Engineer: This site mixes hydrophobic patches with charges of both signs, so a binder has to cover greasy surface without stranding polar groups. The target is a CopG family transcriptional regulator from Paraburkholderia.

Target sequence: MDRIFMTREEAIRILIEAHESVSGRTAATLIRSSADRSARLEALDRLLLDVRAGRVDEFRTWPEDSTCVSITD

Starting 80-residue minibinder: MSEEERYERLRERLRIAFSEAMRKASRLSPEEKRELVRLRLEFQYGAGSGNLEGLVRRASRIFEKLGIEELEEFWRRYAQ

A model of the two together, with the target as the first chain:
Amino acid sequence: MDRIFMTREEAIRILIEAHESVSGRTAATLIRSSADRSARLEALDRLLLDVRAGRVDEFRTWPEDSTCVSITD
Amino acid sequence: MSEEERYERLRERLRIAFSEAMRKASRLSPEEKRELVRLRLEFQYGAGSGNLEGLVRRASRIFEKLGIEELEEFWRRYAQ
Repeated sequence: MDRIFMTREEAIRILIEAHESVSGRTAATLIRSSADRSARLEALDRLLLDVRAGRVDEFRTWPEDSTCVSITD
Repeated sequence: MSEEERYERLRERLRIAFSEAMRKASRLSPEEKRELVRLRLEFQYGAGSGNLEGLVRRASRIFEKLGIEELEEFWRRYAQ
């Protein structure tokens, strides 16, 4: 399994930036609902909170991804 | 081909490109690794509702550095 190492602070910053990017409006899909977008934002929020709380020390950016992010301070 | 079908094809090819990029991430500087992770998260959590062409443009420098050609034709087509 391949790992990308970063500090907890770096992981938090990246998750915040990704959340801000995702929360922006999009026009790229004609079939996505506001409920689906809300569910994805909630999932990202939960990941951010878990990382902040120290409950998560590694995560995959995609469930089937062979590489994960590992937090090392 | 419908707009939805075009979008899903781009989405799938972008998924392949990101998977290859994550496998090759050891070739990147620490800053580039963080950028790759950020872009991957944006793809995972926002690509179905996001501007996939813009995401490809922002990722293209990393993809080019890693020699990932999966999206080069999309980048030229959609960025012009």

Analyst: All structures and effects here come from computed predictions of the interface, not from measurements.

Engineer: What does F43H+N51D do to the binder?

Analyst: Predicted affinity is higher, making this variant the reference, the design to build on. In helix 2, histidine keeps phenylalanine's contact with target W62, while loop residue D51 now grazes target R25. Binder E8 also gains a salt bridge to target R32. Neither mutation can be credited alone.

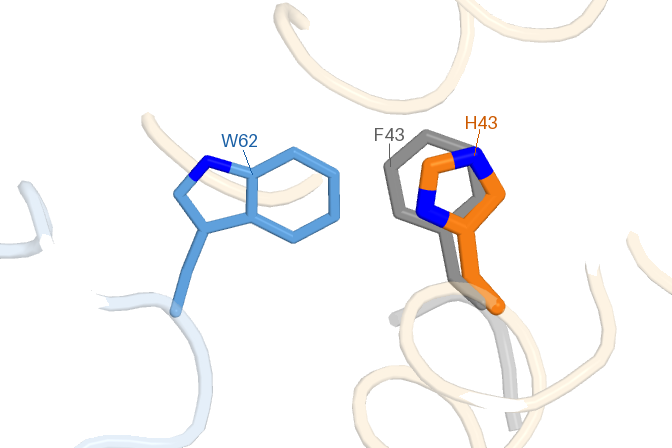
F43H beside target W62, with the old side chain gray, the new one orange and target residues blue. The close-ups each come from a single predicted structure, whose polar contacts are dashed; the text goes by what most predictions agree on, which may be fewer bonds.

Engineer: And R40S+G46S, in helix 2?

Analyst: Computed binding goes up, and both are kept. Arginine's salt bridge to target D65 disappears, but serine hydrogen-bonds to target W62 as well as T61, perhaps fitting closer to that loop. Position 46 still only brushes target V22.

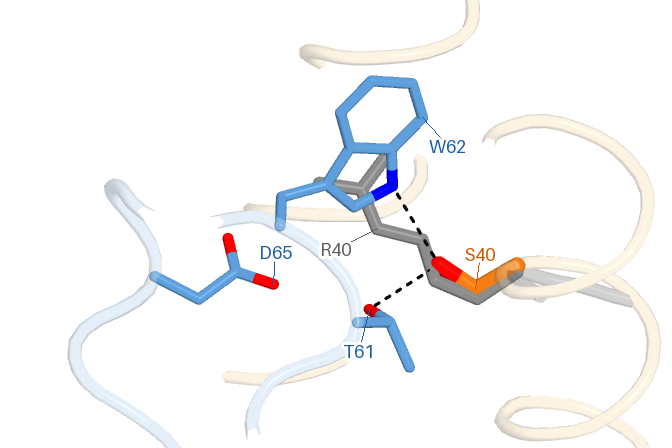
R40S with target T61, W62 and D65.

Engineer: How about M22V+Q44G?

Analyst: Predicted affinity is much lower. In helix 1, valine still meets target I4 and T67 but loses the backbone hydrogen bond to T67. Glycine gives up glutamine's contacts with target T61 and W62, and may also loosen helix 2.

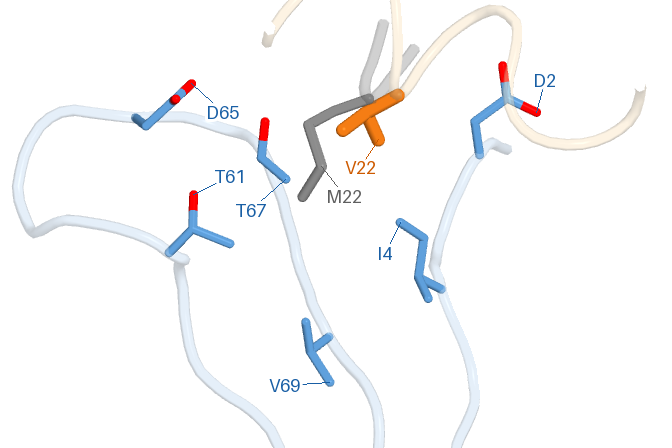
M22V near target I4 and T67.

Engineer: What follows from H43V+Y45I?

Analyst: It is expected to be a weaker binder. Valine still touches target W62. Isoleucine leaves target A43 and picks up A18, V22 and L41, so touching more residues need not make up for a ring.

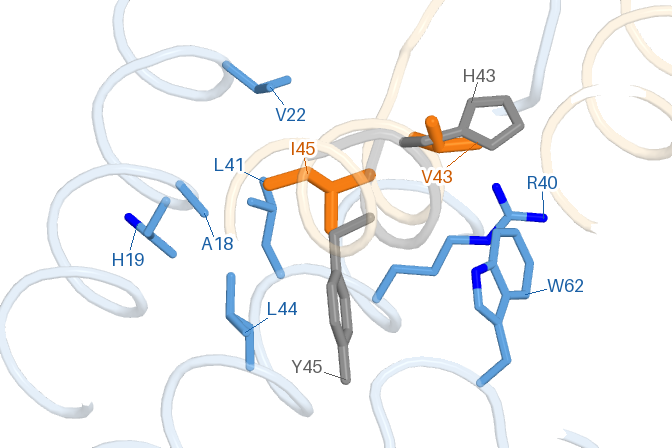
H43V+Y45I with target V22, L44 and W62.

Engineer: And R15V+S19I, in helix 1?

Analyst: Computed binding goes down. Both new side chains lie against target W62, but hydrogen bonds vanish from binder S19 to target D65 and from binder S40 to target T61 and W62. Hydrophobic contact seems a poor exchange here.

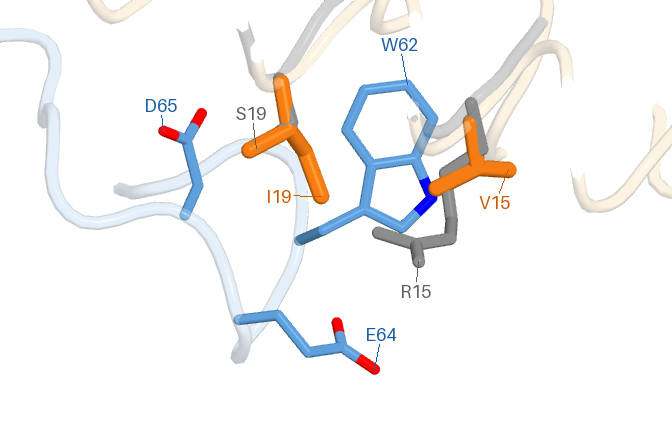
R15V+S19I beside target W62, E64 and D65.

Engineer: What about H43M+Y45I?

Analyst: This is predicted to impair binding. Methionine stays on target W62, and isoleucine again loses target A43. Y45I is the shared suspect, though position 43 changes both times.

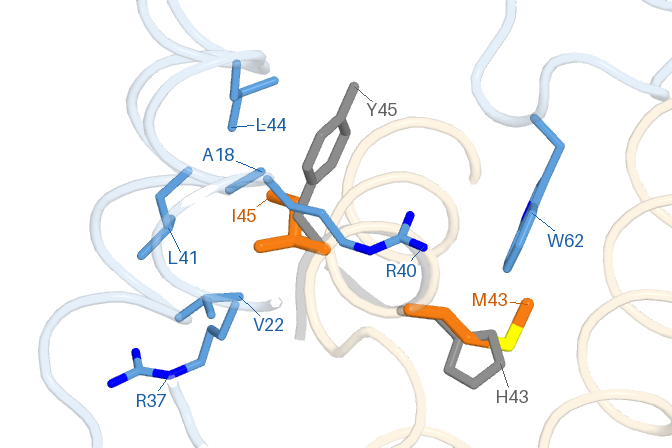
H43M+Y45I near target V22, L44 and W62.

Engineer: How does S40Y+H43F fare?

Analyst: Predicted affinity is about the same, so the reference stays. Tyrosine rests against target T61 and W62 and hydrogen-bonds to D65, possibly offsetting serine's lost bonds. Phenylalanine meets target W62 as histidine does.

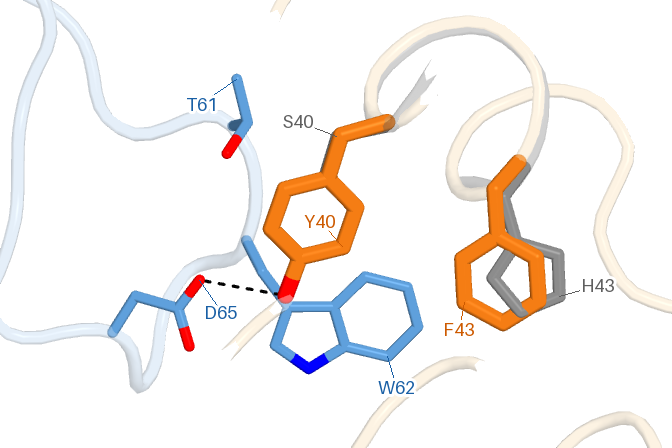
S40Y+H43F with target T61, W62 and D65.

Engineer: And Y45W+S46Y?

Analyst: Computed binding goes down sharply. Tryptophan keeps tyrosine's target partners R40, A43 and L44, and Y46 hydrogen-bonds to target R25. Binder S40 loses its bond to target W62, but the contacts hardly explain so large a drop.

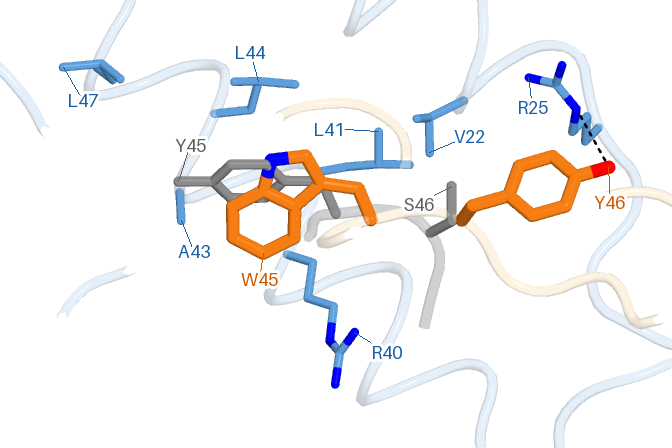
Y45W+S46Y among target R25, R40, A43 and L44.

Engineer: What does M22I+K33H do?

Analyst: It is expected to be a far weaker binder. Histidine in helix 2 retains target I4, but binder positions 22 and 25 both lose it, and binder S40 loses its hydrogen bonds. As with valine, a branched residue may fit worse than flexible methionine.

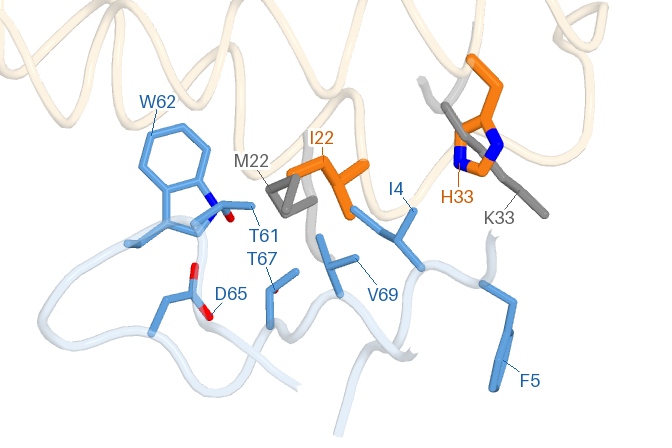
M22I+K33H near target I4 and T67.

Engineer: What about R38K+S46Y?

Analyst: Computed binding is essentially unchanged, and neither is kept. Lysine preserves the salt bridge to target E17 and adds A18, while tyrosine leans on target R25. Binder S40's hydrogen bonds go here too, so they appear dispensable. This also points toward Y45W as the problem in Y45W+S46Y.

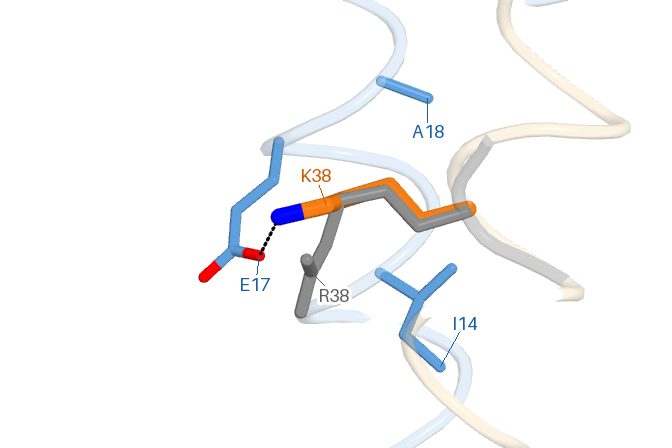
R38K with target I14, E17 and A18.

Engineer: And V37E+D51W?

Analyst: Predicted affinity is far lower, and the binder cannot be placed reliably. In the reference, V37 in helix 2 sits against target I4 and V69, while D51 skims target R25. Burying a charge at 37 is plausibly costly, although tryptophan may contribute.

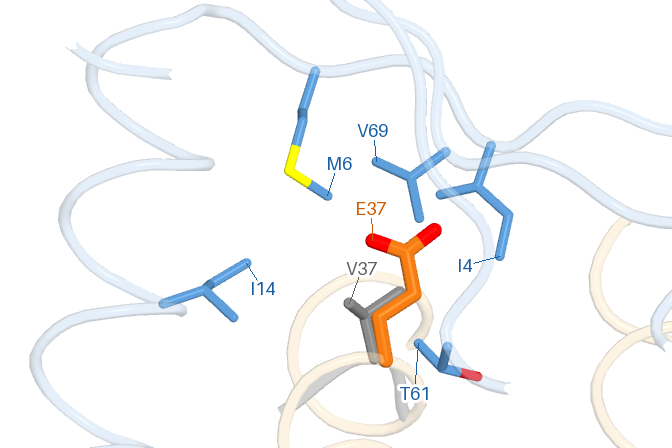
V37E laid onto the reference's pose, near target I4, M6 and V69.

Engineer: How does R38L+Q44R fare?

Analyst: It is predicted to improve binding and becomes the reference. Leucine gives up the salt bridge to target E17 but touches I14, E17 and now A18, a partly hydrophobic patch that may suit it. Arginine keeps glutamine's hydrogen bond to the target T61 backbone and its W62 contact, and reaches target P63. Either could drive the gain.

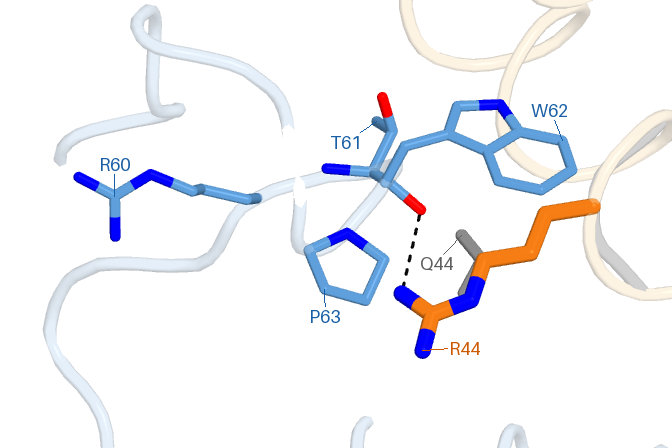
Q44R beside target T61, W62 and P63.

Engineer: What follows from Y45W+S46E?

Analyst: Computed binding goes down, despite a new salt bridge from E46 to target R25. Tryptophan keeps target A43 and L44 and adds R40. The contacts show no clear cause, though its bulk is again suspect.

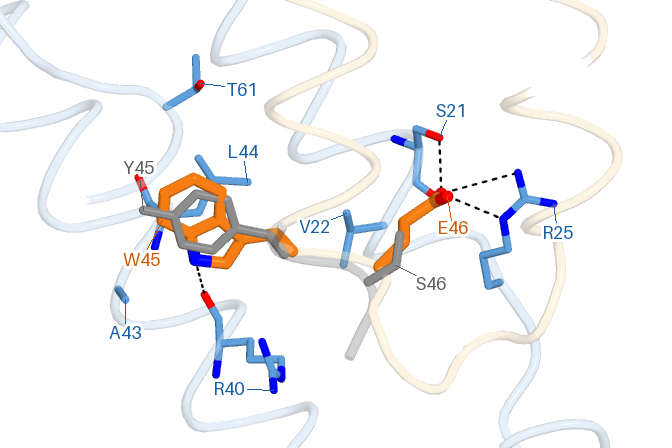
Y45W+S46E with target R25, A43 and L44.

Engineer: And R23K+G48S?

Analyst: Predicted affinity holds about level, and the reference stands. In helix 1, lysine, like arginine, only skims target D2, S66 and T67. In the loop, serine loses glycine's faint contacts with target T29 and R32. Both positions look peripheral.

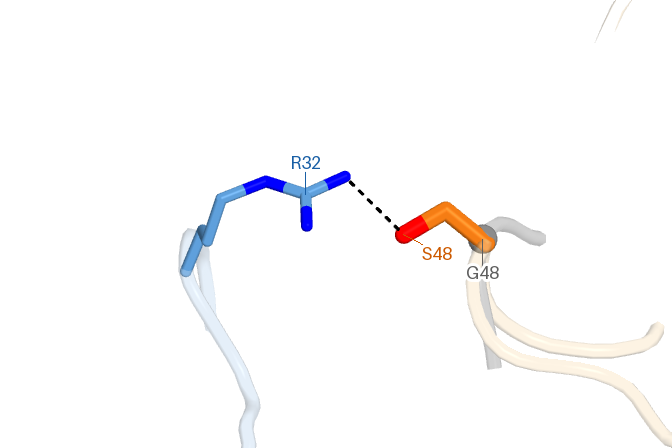
G48S near target R32.

Engineer: What about S19V+V37A?

Analyst: It is expected to be a weaker binder. Valine touches target D65 without serine's hydrogen bond. Alanine scarcely reaches target I4 and V69, probably leaving that patch underfilled.

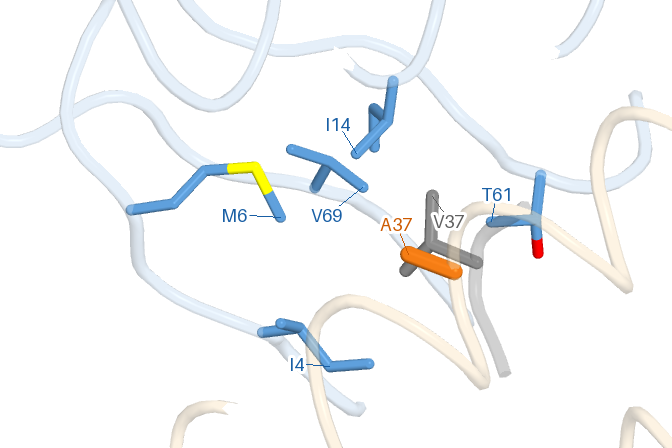
V37A among target I4, M6, I14 and V69.

Engineer: What does R44L+A47S do?

Analyst: Predicted affinity is lower. Leucine keeps target W62 but loses P63 and the hydrogen bond to the T61 backbone, which its side chain cannot make. Binder loop position 47 shifts from target R40 to R37, which may also matter.

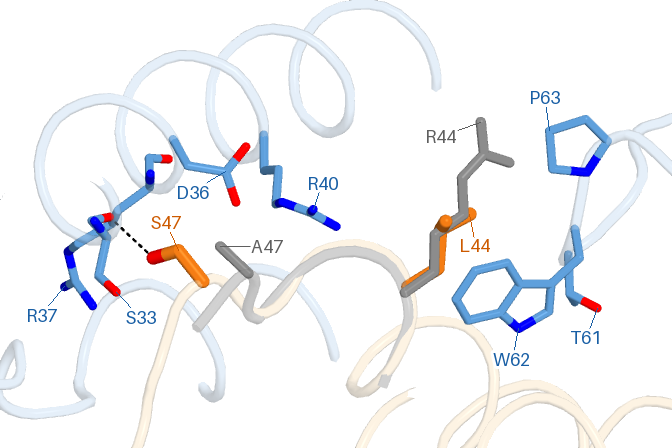
R44L+A47S with target R37, R40, T61, W62 and P63.

Engineer: And R34L+Y45R?

Analyst: Computed binding goes down steeply, with no dependable placement of the binder. Leucine cannot form R34's salt bridge to target E10, and arginine puts charge where tyrosine meets target A43 and L44. Either helix 2 mutation might be responsible.

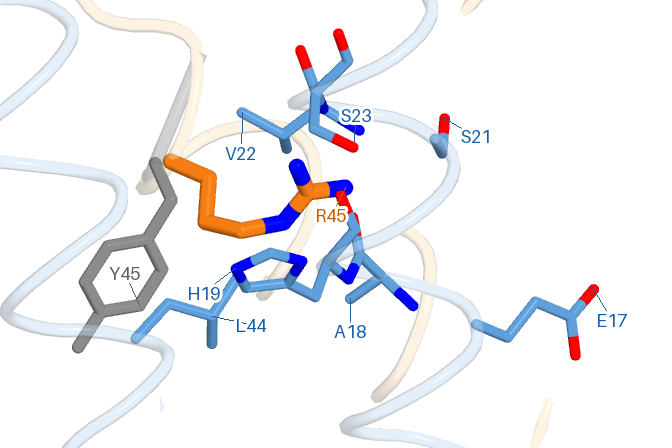
Y45R laid onto the reference's pose, near target A18, V22 and L44.

Engineer: How about R15K+E42P?

Analyst: This is predicted to impair binding greatly. Lysine keeps target W62 and adds P63. Proline loses glutamate's contact with target A18 and hydrogen bond to S21, and probably distorts helix 2.

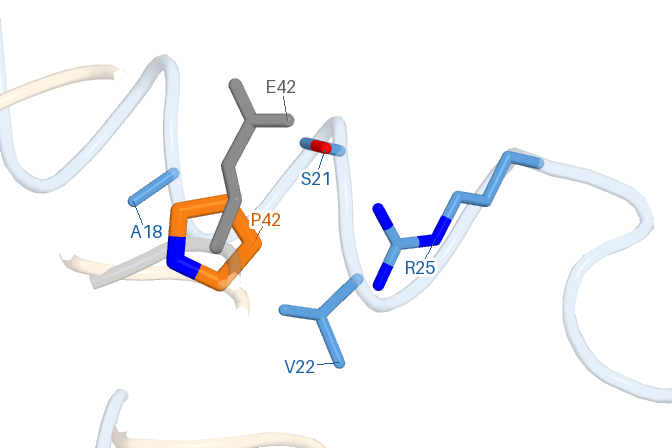
E42P beside target A18, S21 and V22.

Engineer: Which design comes out best?

Analyst: The one carrying R38L+R40S+F43H+Q44R+G46S+N51D. Its predicted affinity is far higher than the starting design's, and its interface is confidently modelled.

Final sequence: MSEEERYERLRERLRIAFSEAMRKASRLSPEEKRELVLLSLEHRYSAGSGDLEGLVRRASRIFEKLGIEELEEFWRRYAQ

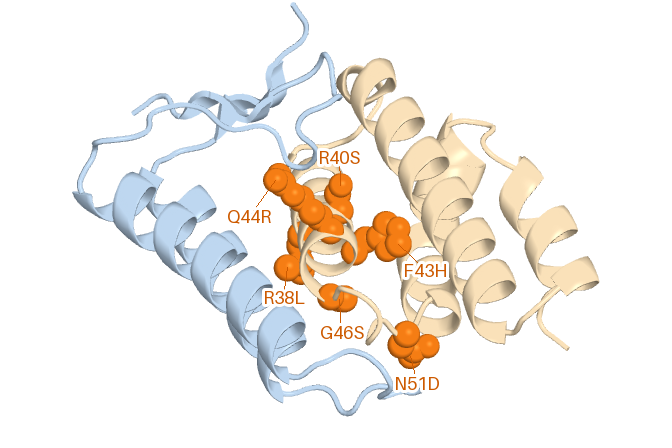
The final complex, with the target pale blue, the binder pale orange and side chains that differ from the start as orange spheres.

Engineer: So what does this target want from a binder?

Analyst: Because mutations come in pairs, single-position preferences are inferences. The predictions favor well-fitted hydrophobic groups: flexible M22 and compact V37 over target I4, L38 by target I14 and A18, and Y45 against target A43 and L44. Binder L41, never varied, sits on target L15 and A18.

Around the target's T61 to D65 loop, they favor hydrogen bonding from S19 and a long polar side chain at 44, as in R44. Binder S40 with H43 works there, and tyrosine with phenylalanine does about as well. They also favor keeping R34 opposite target E10 and E42 opposite target S21.

They disfavor charge at binder positions 37 or 45, shrinking 37, valine or isoleucine at 22, isoleucine or tryptophan at 45, nonpolar residues at 19 or 44, and proline within helix 2.